Side-chain changes in a minibinder against a clostridial domain of unknown function

The starting design was a helical minibinder of 77 residues, modelled with its third helix lying across the strands and loops of the target, a domain of unknown function (DUF) described from an E. rectale gene.

Target sequence: MKKEDLLRAGCMVPDTLQEAMRSGRQEMAEGDEEALETYVCRLLEENGRENTYFDFYFGTLSREEQSRAETVLSLEQVRFLHEYGLPDNREDVYFSFEESLFAIALRLSVTQMLFSTFYFPMLRKTVWSSYEGKFIVFSYE

Starting design: SEKASEQTKKDFNDILDFLSKDNPELAKDFEQVKKDLAETGNLDEAVAEAAHVLARHGLDSNKFIILILIAKRMAAQ

Computed backbone of the complex, before any changes:
């Protein structure tokens, strides 16, 4: 998917903090890996799976960088990634919810291997994962 | 909501310059991060913004985490 597809779905898709702040407010969700995974999964269920989107830049990483990120995944998850055939360009990095890929993106985010944005348009929230267990939550109107 | 000191902002910006010295497209995106940090004073938000810039450029985030931790330790003085 492209950015335009997310915009049509009602997502706020900021490339900068300035863009995000123009649309609303920000707050911090803090916790350990489990707490943040639980938090994001709660938003997923509240927003509805069929209306949830995320970005995932894994296909744009070098093989060496991919191998390093895979160290925090199960063998089954690594196999799934290899079979999926992720795009290697920076435009085709947006996805609608799919359980296996979403779980991988969230795992990489909380372990700080690769950060994703999670889009919850029914809740009017966009979540930037980040370092040190500090996810930025943007609420828009 | 504690604003970063001028020294902390300078250290963070120097780290961004180091990471982008051979990558003009990355340097361009990092200039916006520096501007946003100057306007908000919020280092945690600037760190998050930089992390997503790195993701868009397909860069290994582990190289960045060490430099961010150093900048944050200086901010805690």
């Amino acid at each position: 998917m492209k950015k335009e597809d997310l915009l049509r779905a009602g997502c706020m898709v900021p490339d900068t903090l300035q863009e995000a702040m123009r649309s609303g407010r920000q707050e911090m969700a803090e916790g350990d890996e489990e707490a943040l995974e639980t938090y994001v999964c709660r938003l997923l269920e509240e927003n509805g799976r069929e209306n949830t989107y995320f970005d995932f830049y894994f296909g744009t990483l070098s093989r060496e960088e991919q191998s390093r990120a895979e160290t925090v995944l199960s063998l089954e998850q690594v196999r799934f990634l290899h079979e999926y055939g992720l795009p290697d360009n920076r435009e085709d990095v947006y996805f609608s919810f799919e359980e296996s890929l979403f779980a991988i993106a969230l795992r990489l985010s909380v372990t700080q291997m690769l950060f994703s944005t999670f889009y919850f348009p029914m809740l009017r929230k966009t979540v930037w994962s980040s370092y040190e267990g500090k996810f930025i939550v943007f609420s828009y109107e | 909501s504690e604003k970063a000191s001028e020294q902390t902002k300078k250290d963070f910006n120097d780290i961004l310059d180091f990471l982008s010295k051979d990558n003009p497209e990355l340097a361009k995106d990092f200039e916006q991060v520096k501007k946003d940090l100057a306007e908000t004073g919020n280092l945690d938000e600037a760190v998050a913004e930089a992390a997503h810039v790195l993701a868009r450029h397909g860069l290994d985030s582990n190289k960045f985490i060490i430099l961010i931790l150093i900048a944050k330790r200086m901010a805690a003085q």

All structures here, and all judgments of whether binding rose, fell or held, were computed rather than measured.

On binder helix 3, E49 lay against target T16, L17 and W128 and hydrogen-bonded to the L17 backbone. A turn along, H52 sat among target F115, S116, T117 and W128, with hydrogen bonds to T117 and the S129 backbone. Helix 2 flanked target T16, L17 and M21, while helices 3 and 4 gathered hydrophobic side chains around target Y131. Binder D44, D60 and K72 formed salt bridges with target K134, R68 and E132, respectively. This design was the first lead, and each set of changes was made to the binder leading at the time.

R56D+F64W was predicted to be strongly detrimental to binding, relative to the current lead. Binder R56 had hydrogen-bonded to the backbone of target D15 and rested on target Y57, while binder F64 touched target Y131. The design could not be placed reliably. A short acid near target D15 may have been unfavorable, though the bulkier tryptophan could also have contributed.

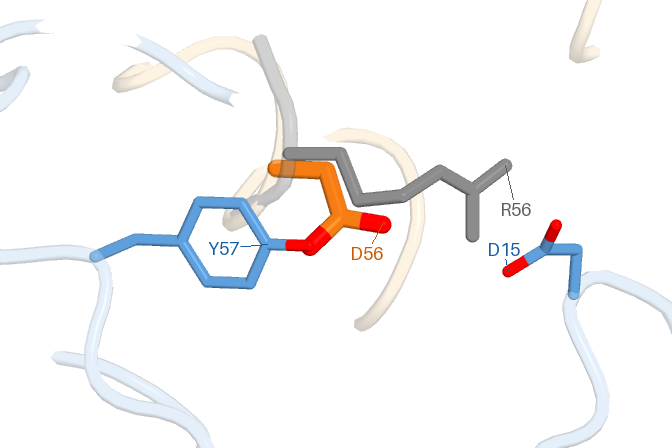
R56D laid onto the lead's pose beside target D15 and Y57, with the old side chain gray, the new one orange and target residues blue. The close-ups each come from a single predicted structure, whose polar contacts are dashed; the text follows the consensus of the predictions, so the two can differ.

For H52W+A55I+R56H+G58H, computed binding was about steady. The binder sat differently, however, and none of the changed residues kept a consistent hold on the target, so the hydrogen bonds of H52 and R56 were gone. The contacts do not explain why the design held level, and it was not carried forward.

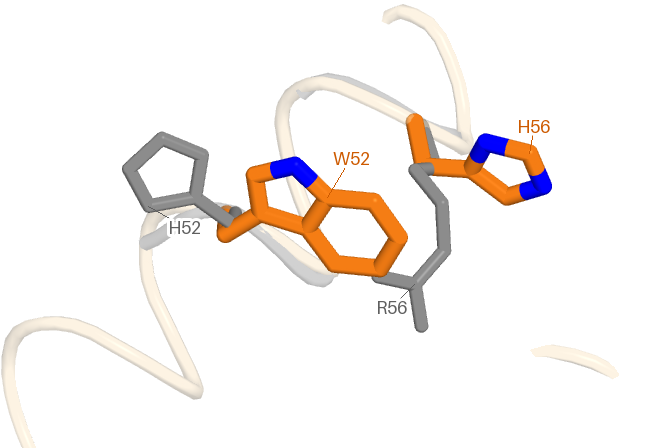
H52W and R56H, with the earlier binder laid onto this design's pose and no target residue near enough to draw.

On E49D+L54A, the computed call was far worse, with no dependable placement. Aspartate keeps the charge of binder E49 but is a methylene shorter, so it may not have reached the backbone of target L17. Binder L54 had only grazed target Y131, although trimming it could have loosened the binder's own core.

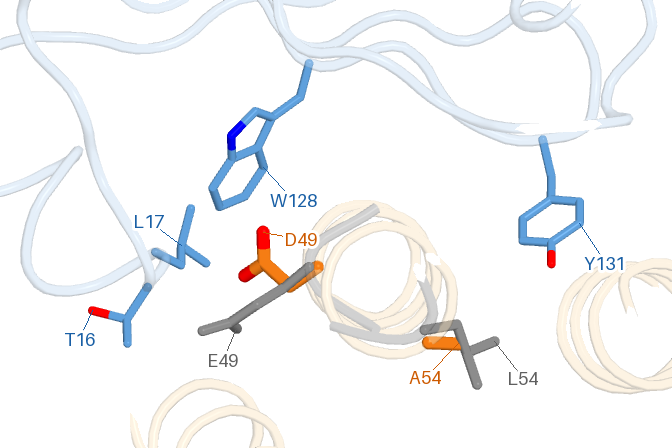
E49D and L54A laid onto the lead's pose, with target T16, L17, W128 and Y131.

K35Y+E49L+D60Y+I65V was expected to harm binding greatly, and its docking was uncertain. Leucine cannot make the side-chain hydrogen bond of binder E49, and tyrosine cannot replace the salt bridge to target R68. Valine also offers target Y131 less surface, while binder K35 had made no regular contact.

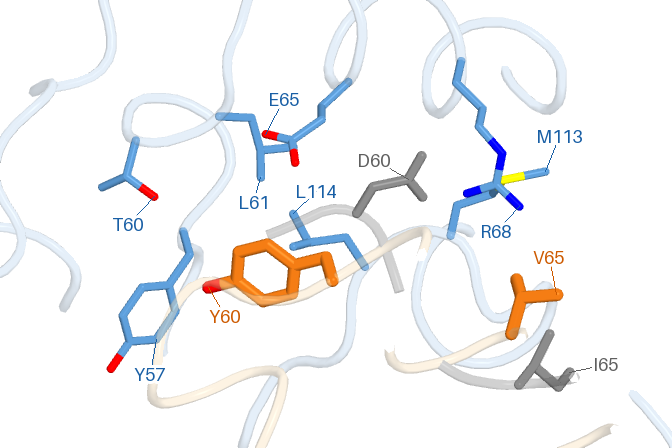
D60Y and I65V, with target residues including L61, E65, R68 and M113.

For E49F+F64V, predicted binding was much lower, and no clear binding mode emerged. Phenylalanine put a bulky nonpolar ring where glutamate had met the backbone of target L17, and valine removed the ring that had leaned on target Y131. Either could have been costly.

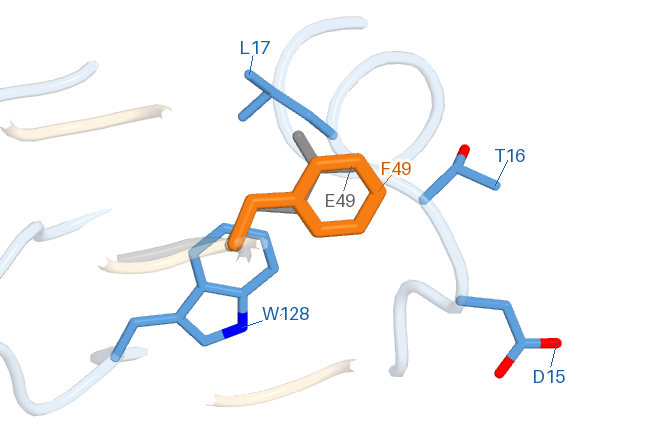
E49F with target D15, T16, L17 and W128.

R56I+F64N came out far worse in the prediction, without a trustworthy pose. Isoleucine has no side-chain donor for the backbone of target D15, and asparagine is a small, polar substitute for a phenyl ring beside target Y131. Both contacts plausibly suffered.

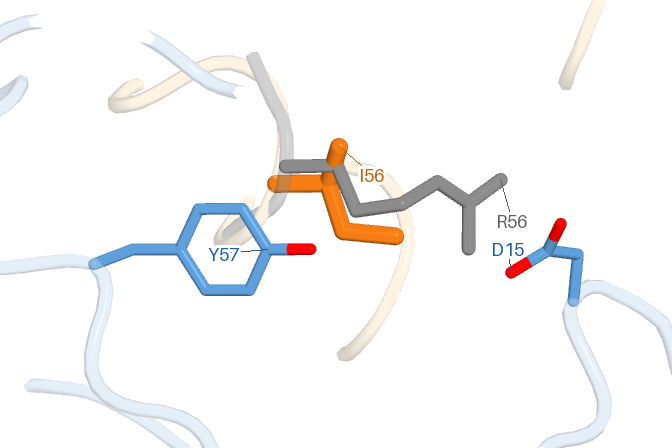
R56I laid onto the lead's pose, next to target D15 and Y57.

D44W+H52Y+G58I+N62V was modelled as highly detrimental, and the binder's position was unresolved. Tryptophan removed the charge that paired with target K134, and tyrosine probably could not reproduce histidine's bonds to target T117 and S129. Binder G58 and N62 had only skimmed the surface.

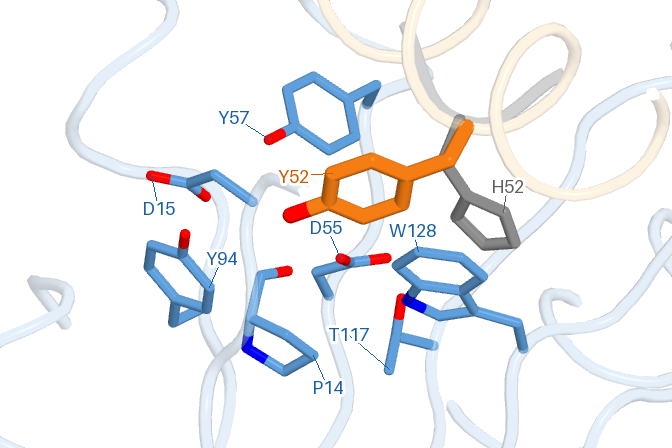
H52Y laid onto the lead's pose, with target residues including D15, Y57, T117 and W128.

For E25D+D36E+L54A+A55E, expected binding was lower, with no secure docking. Binder A55 had fitted against target Y57, and binder D36 against target L17, so longer acids may have been awkward there. Binder E25 and L54 had made little or no contact, and the cause remained open.

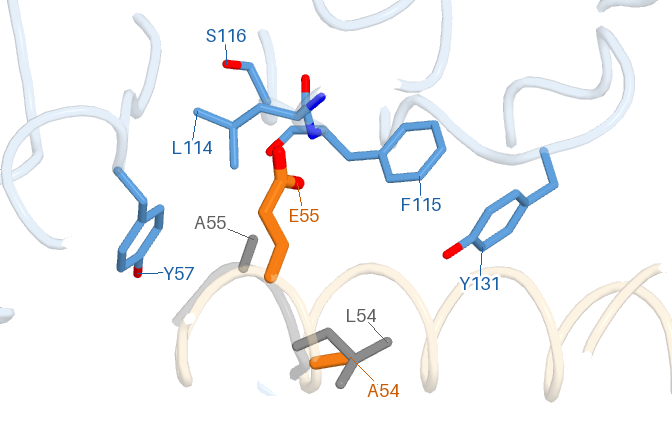
A55E and L54A laid onto the lead's pose, with target Y57, L114, F115, S116 and Y131.

The prediction for H52E+D60S was far worse, and the complex was poorly defined. Glutamate has neither the ring that lay against target F115 and W128 nor histidine's ability to donate a side-chain hydrogen bond. Serine also gave up the salt bridge to target R68, so the effects could not be separated.

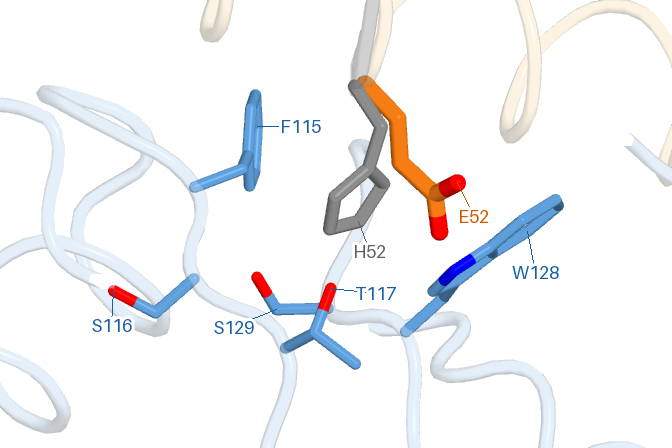
H52E laid onto the lead's pose, among target F115, S116, T117, W128 and S129.

E45P+D60S was predicted to be strongly beneficial, and this design became the current lead. Binder P45 kept the contact with target L17 but, in this model, not with Q26. Binder S60 lost the salt bridge to target R68 and hydrogen-bonded to target E65, which the aspartate had merely pressed against. Elsewhere, binder D44 gained a hydrogen bond to target Y131 and binder I65 reached target F115, while a few contacts lapsed, including that of binder S61 with target M113.

Serine may have relieved repulsion between neighboring acids, and proline, often tolerated in a helix's first turn, may have steadied the start of helix 3. Neither was tested alone, and both were carried forward.

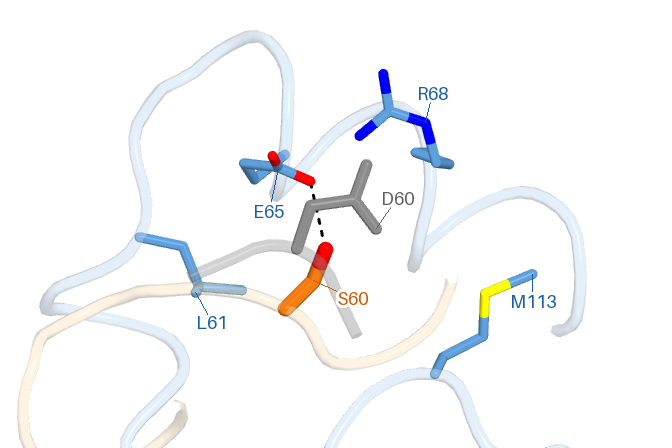
D60S with target L61, E65, R68 and M113.

For E49L+K72Y, modelled binding was much lower than for the new lead. Binder L49 still touched target T16 and W128 but lost both the packing and the backbone hydrogen bond at L17. Binder Y72 merely rested on target E132, where lysine had made a salt bridge and also hydrogen-bonded to target Y131. New hydrogen bonds from binder D36 and E39 to target Q18, and from D36 to the L17 backbone, apparently did not compensate.

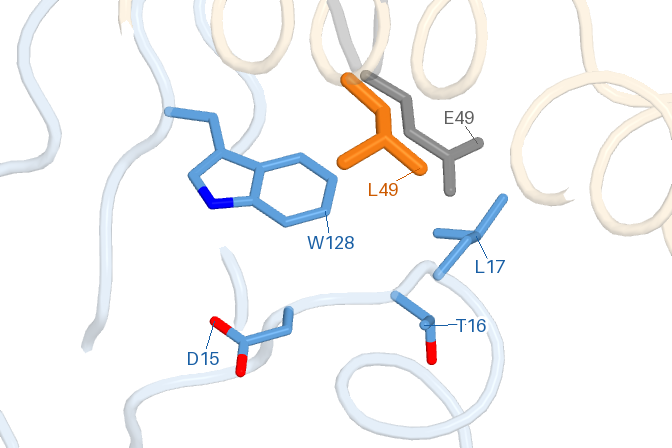
E49L with target D15, T16, L17 and W128.

On D44T+R56W, the computed call was worse. In the lead, binder D44 had engaged target Y131 and K134, and binder R56 had engaged target D15, Y57 and R90. The binder now adopted another pose, with neither replacement in stable contact, perhaps because polar anchors at both ends of helix 3 had gone together.

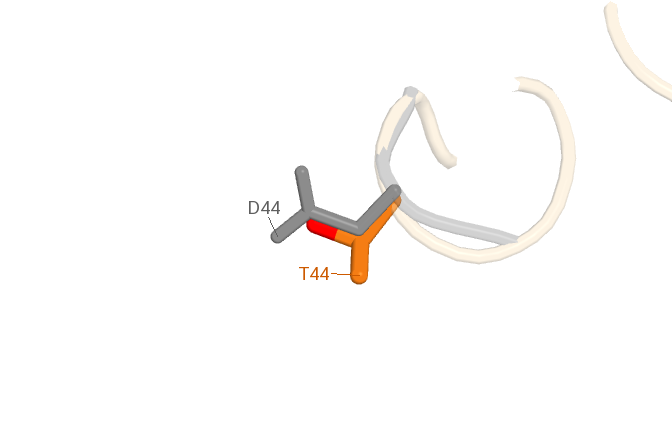
D44T, with the earlier binder laid onto this design's pose and no target residue within drawing range.

H52E+A55T+R56E+I65E was expected to be detrimental to binding. The pose shifted, and these positions lost their hold on target D15, Y57, Y131 and the patch around F115. Three added acids probably suited neither the aromatic surfaces nor the neighborhood of target D15.

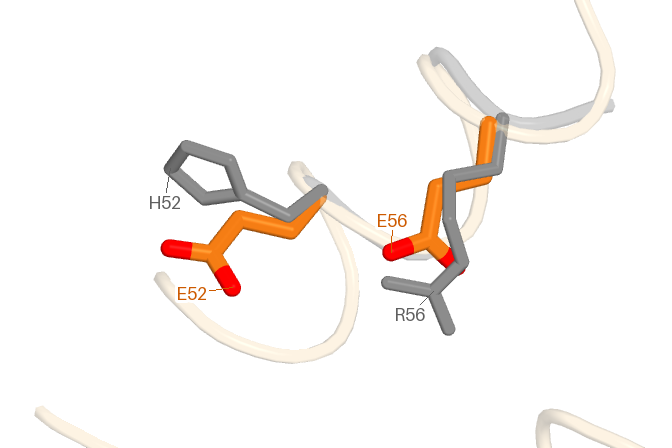
H52E and R56E, with the earlier binder laid onto this design's pose and no target residue close enough to show.

For V47M+E49Q, computed binding was lower, although both positions kept their partners. Binder M47 lay on target Y131, and binder Q49 retained the hydrogen bond to the target L17 backbone. Binder D44 and K72 lost their hydrogen bonds to target Y131, while other contacts formed nearby. Methionine may have disturbed that tyrosine's surroundings, or the neutral amide may have been a weaker acceptor than the carboxylate.

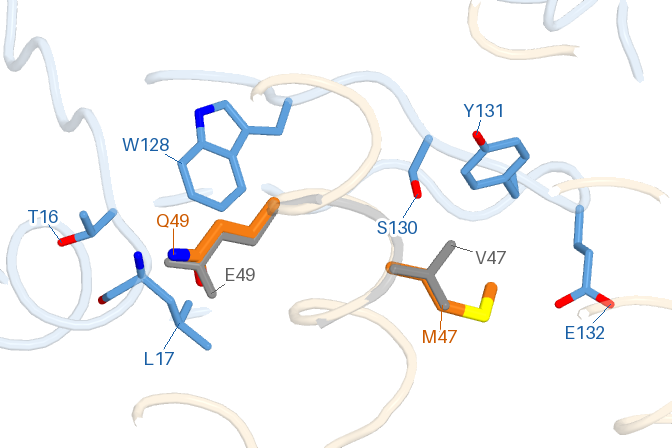
E49Q and V47M with target T16, L17, W128, S130, Y131 and E132.

H52Y+N62Q was far worse by prediction and could not be docked with any certainty. Binder N62 had been peripheral, so suspicion falls mainly on the tyrosine, whose longer ring may not fit where histidine bonded to target T117 and S129.

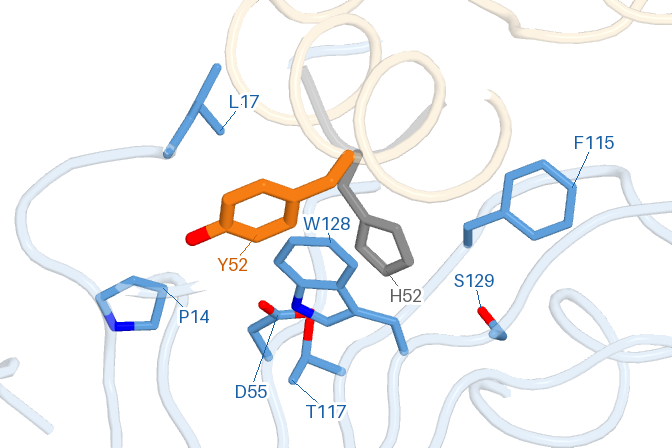
H52Y with target residues including F115, T117, W128 and S129.

L43Y+A55Q+H57D+S61T was predicted to be beneficial, and all four changes passed into the current lead. Binder Q55 kept alanine's contact with target Y57 and extended to target F115, packing against it and hydrogen-bonding to its backbone. Binder D57 retained a main-chain hydrogen bond to target R90 and put a complementary charge near it. Binder T61 exchanged target F115 for E65 and R68, bonding to E65 through its own backbone. Binder Y43, like the leucine, only brushed target Y131.

Elsewhere, binder L59 met target L61 and binder F64 met target F115, while binder R56 left target Y57. The reach of the glutamine is an attractive explanation, but the gain belongs to the set.

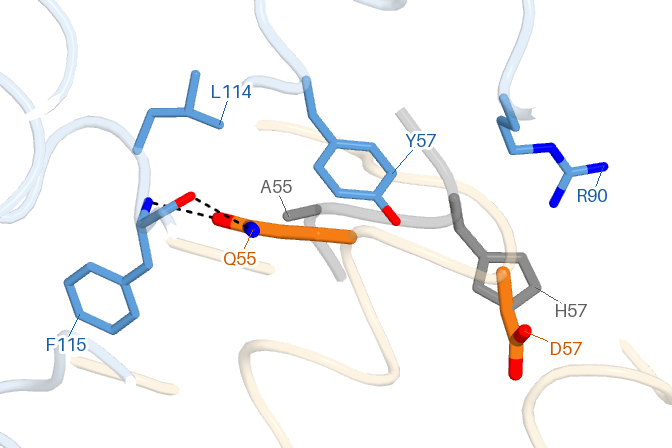
A55Q and H57D with target Y57, R90, L114 and F115.

For D44Y+H52L, expected binding was much lower, with no convincing placement. Tyrosine lacks the charge to pair with target K134, and leucine's side chain cannot hydrogen-bond to target T117 or S129. Hydrophobic bulk seemed a poor exchange for these polar contacts.

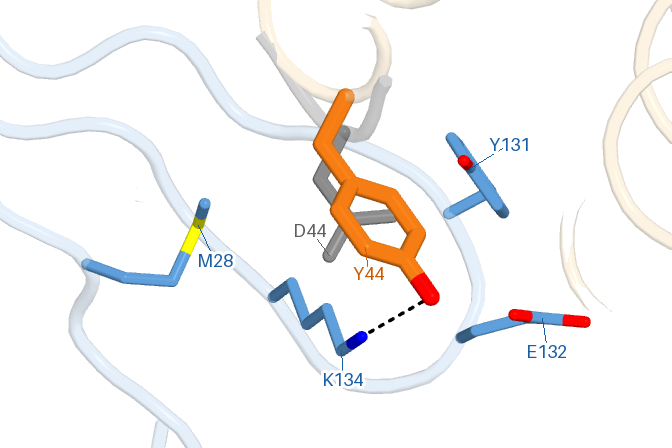
D44Y with target M28, Y131, E132 and K134.

On Y43F+P45E+H52E+Q55T, the computed call was far worse. The binder lay in a different arrangement, with none of these residues reliably touching the target. Binder Y43 had been marginal, but P45 had rested on target L17 and Q26, and binder H52 and Q55 had both packed and hydrogen-bonded around target F115. Losing that cluster plausibly contributed.

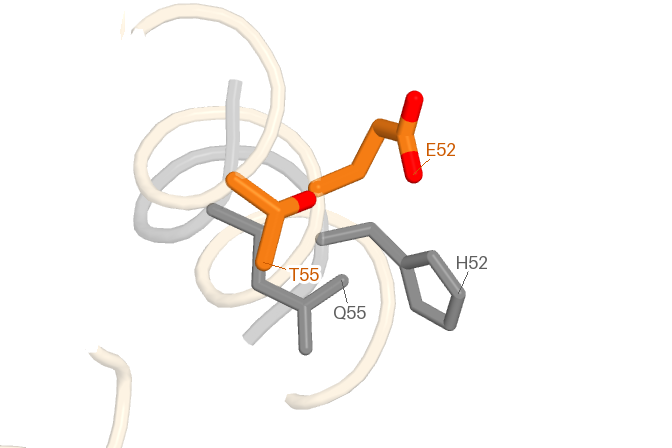
H52E and Q55T, with the earlier binder laid onto this design's pose and no target residue near enough to draw.

The best design overall was the one carrying L43Y+E45P+A55Q+H57D+D60S+S61T. It was predicted to bind far better than the start, with a confidently modelled interface.

Final design: SEKASEQTKKDFNDILDFLSKDNPELAKDFEQVKKDLAETGNYDPAVAEAAHVLQRDGLSTNKFIILILIAKRMAAQ

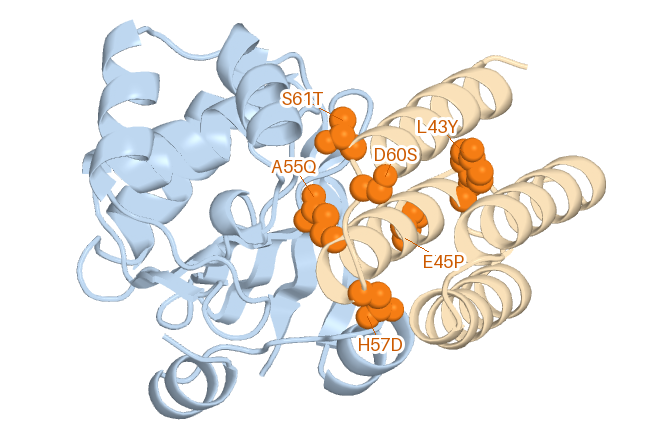
The whole final complex, with the target pale blue, the binder pale orange and side chains that differ from the start as orange spheres.

The predictions favor a binder whose third helix combines close packing with well-placed hydrogen bonds, although changes always came in groups and each positional preference is an inference. Binder position 49 appears to need glutamate, reaching the backbone of target L17, since every design with a shorter, neutral or hydrophobic residue there fell behind. Position 52 appears to need histidine against target F115, T117, W128 and S129. No design replacing it clearly kept the pose, and only the one with tryptophan held level. At the helix ends, the predictions favor aspartate at 44 for target K134 and Y131, and arginine at 56 for target D15.

Around that core, they favor hydrophobic binder residues at 47, 64 and 68 against target Y131 and F115, and lysine at 72 near target E132. They also favor binder P45 together with a small, neutral S60 near target E65, and binder Q55 reaching target F115 in company with Y43, D57 and T61. The things to avoid are trading the polar anchors for hydrophobic bulk, and putting acids at binder positions 52 or 56, facing the target's aromatic patch and D15.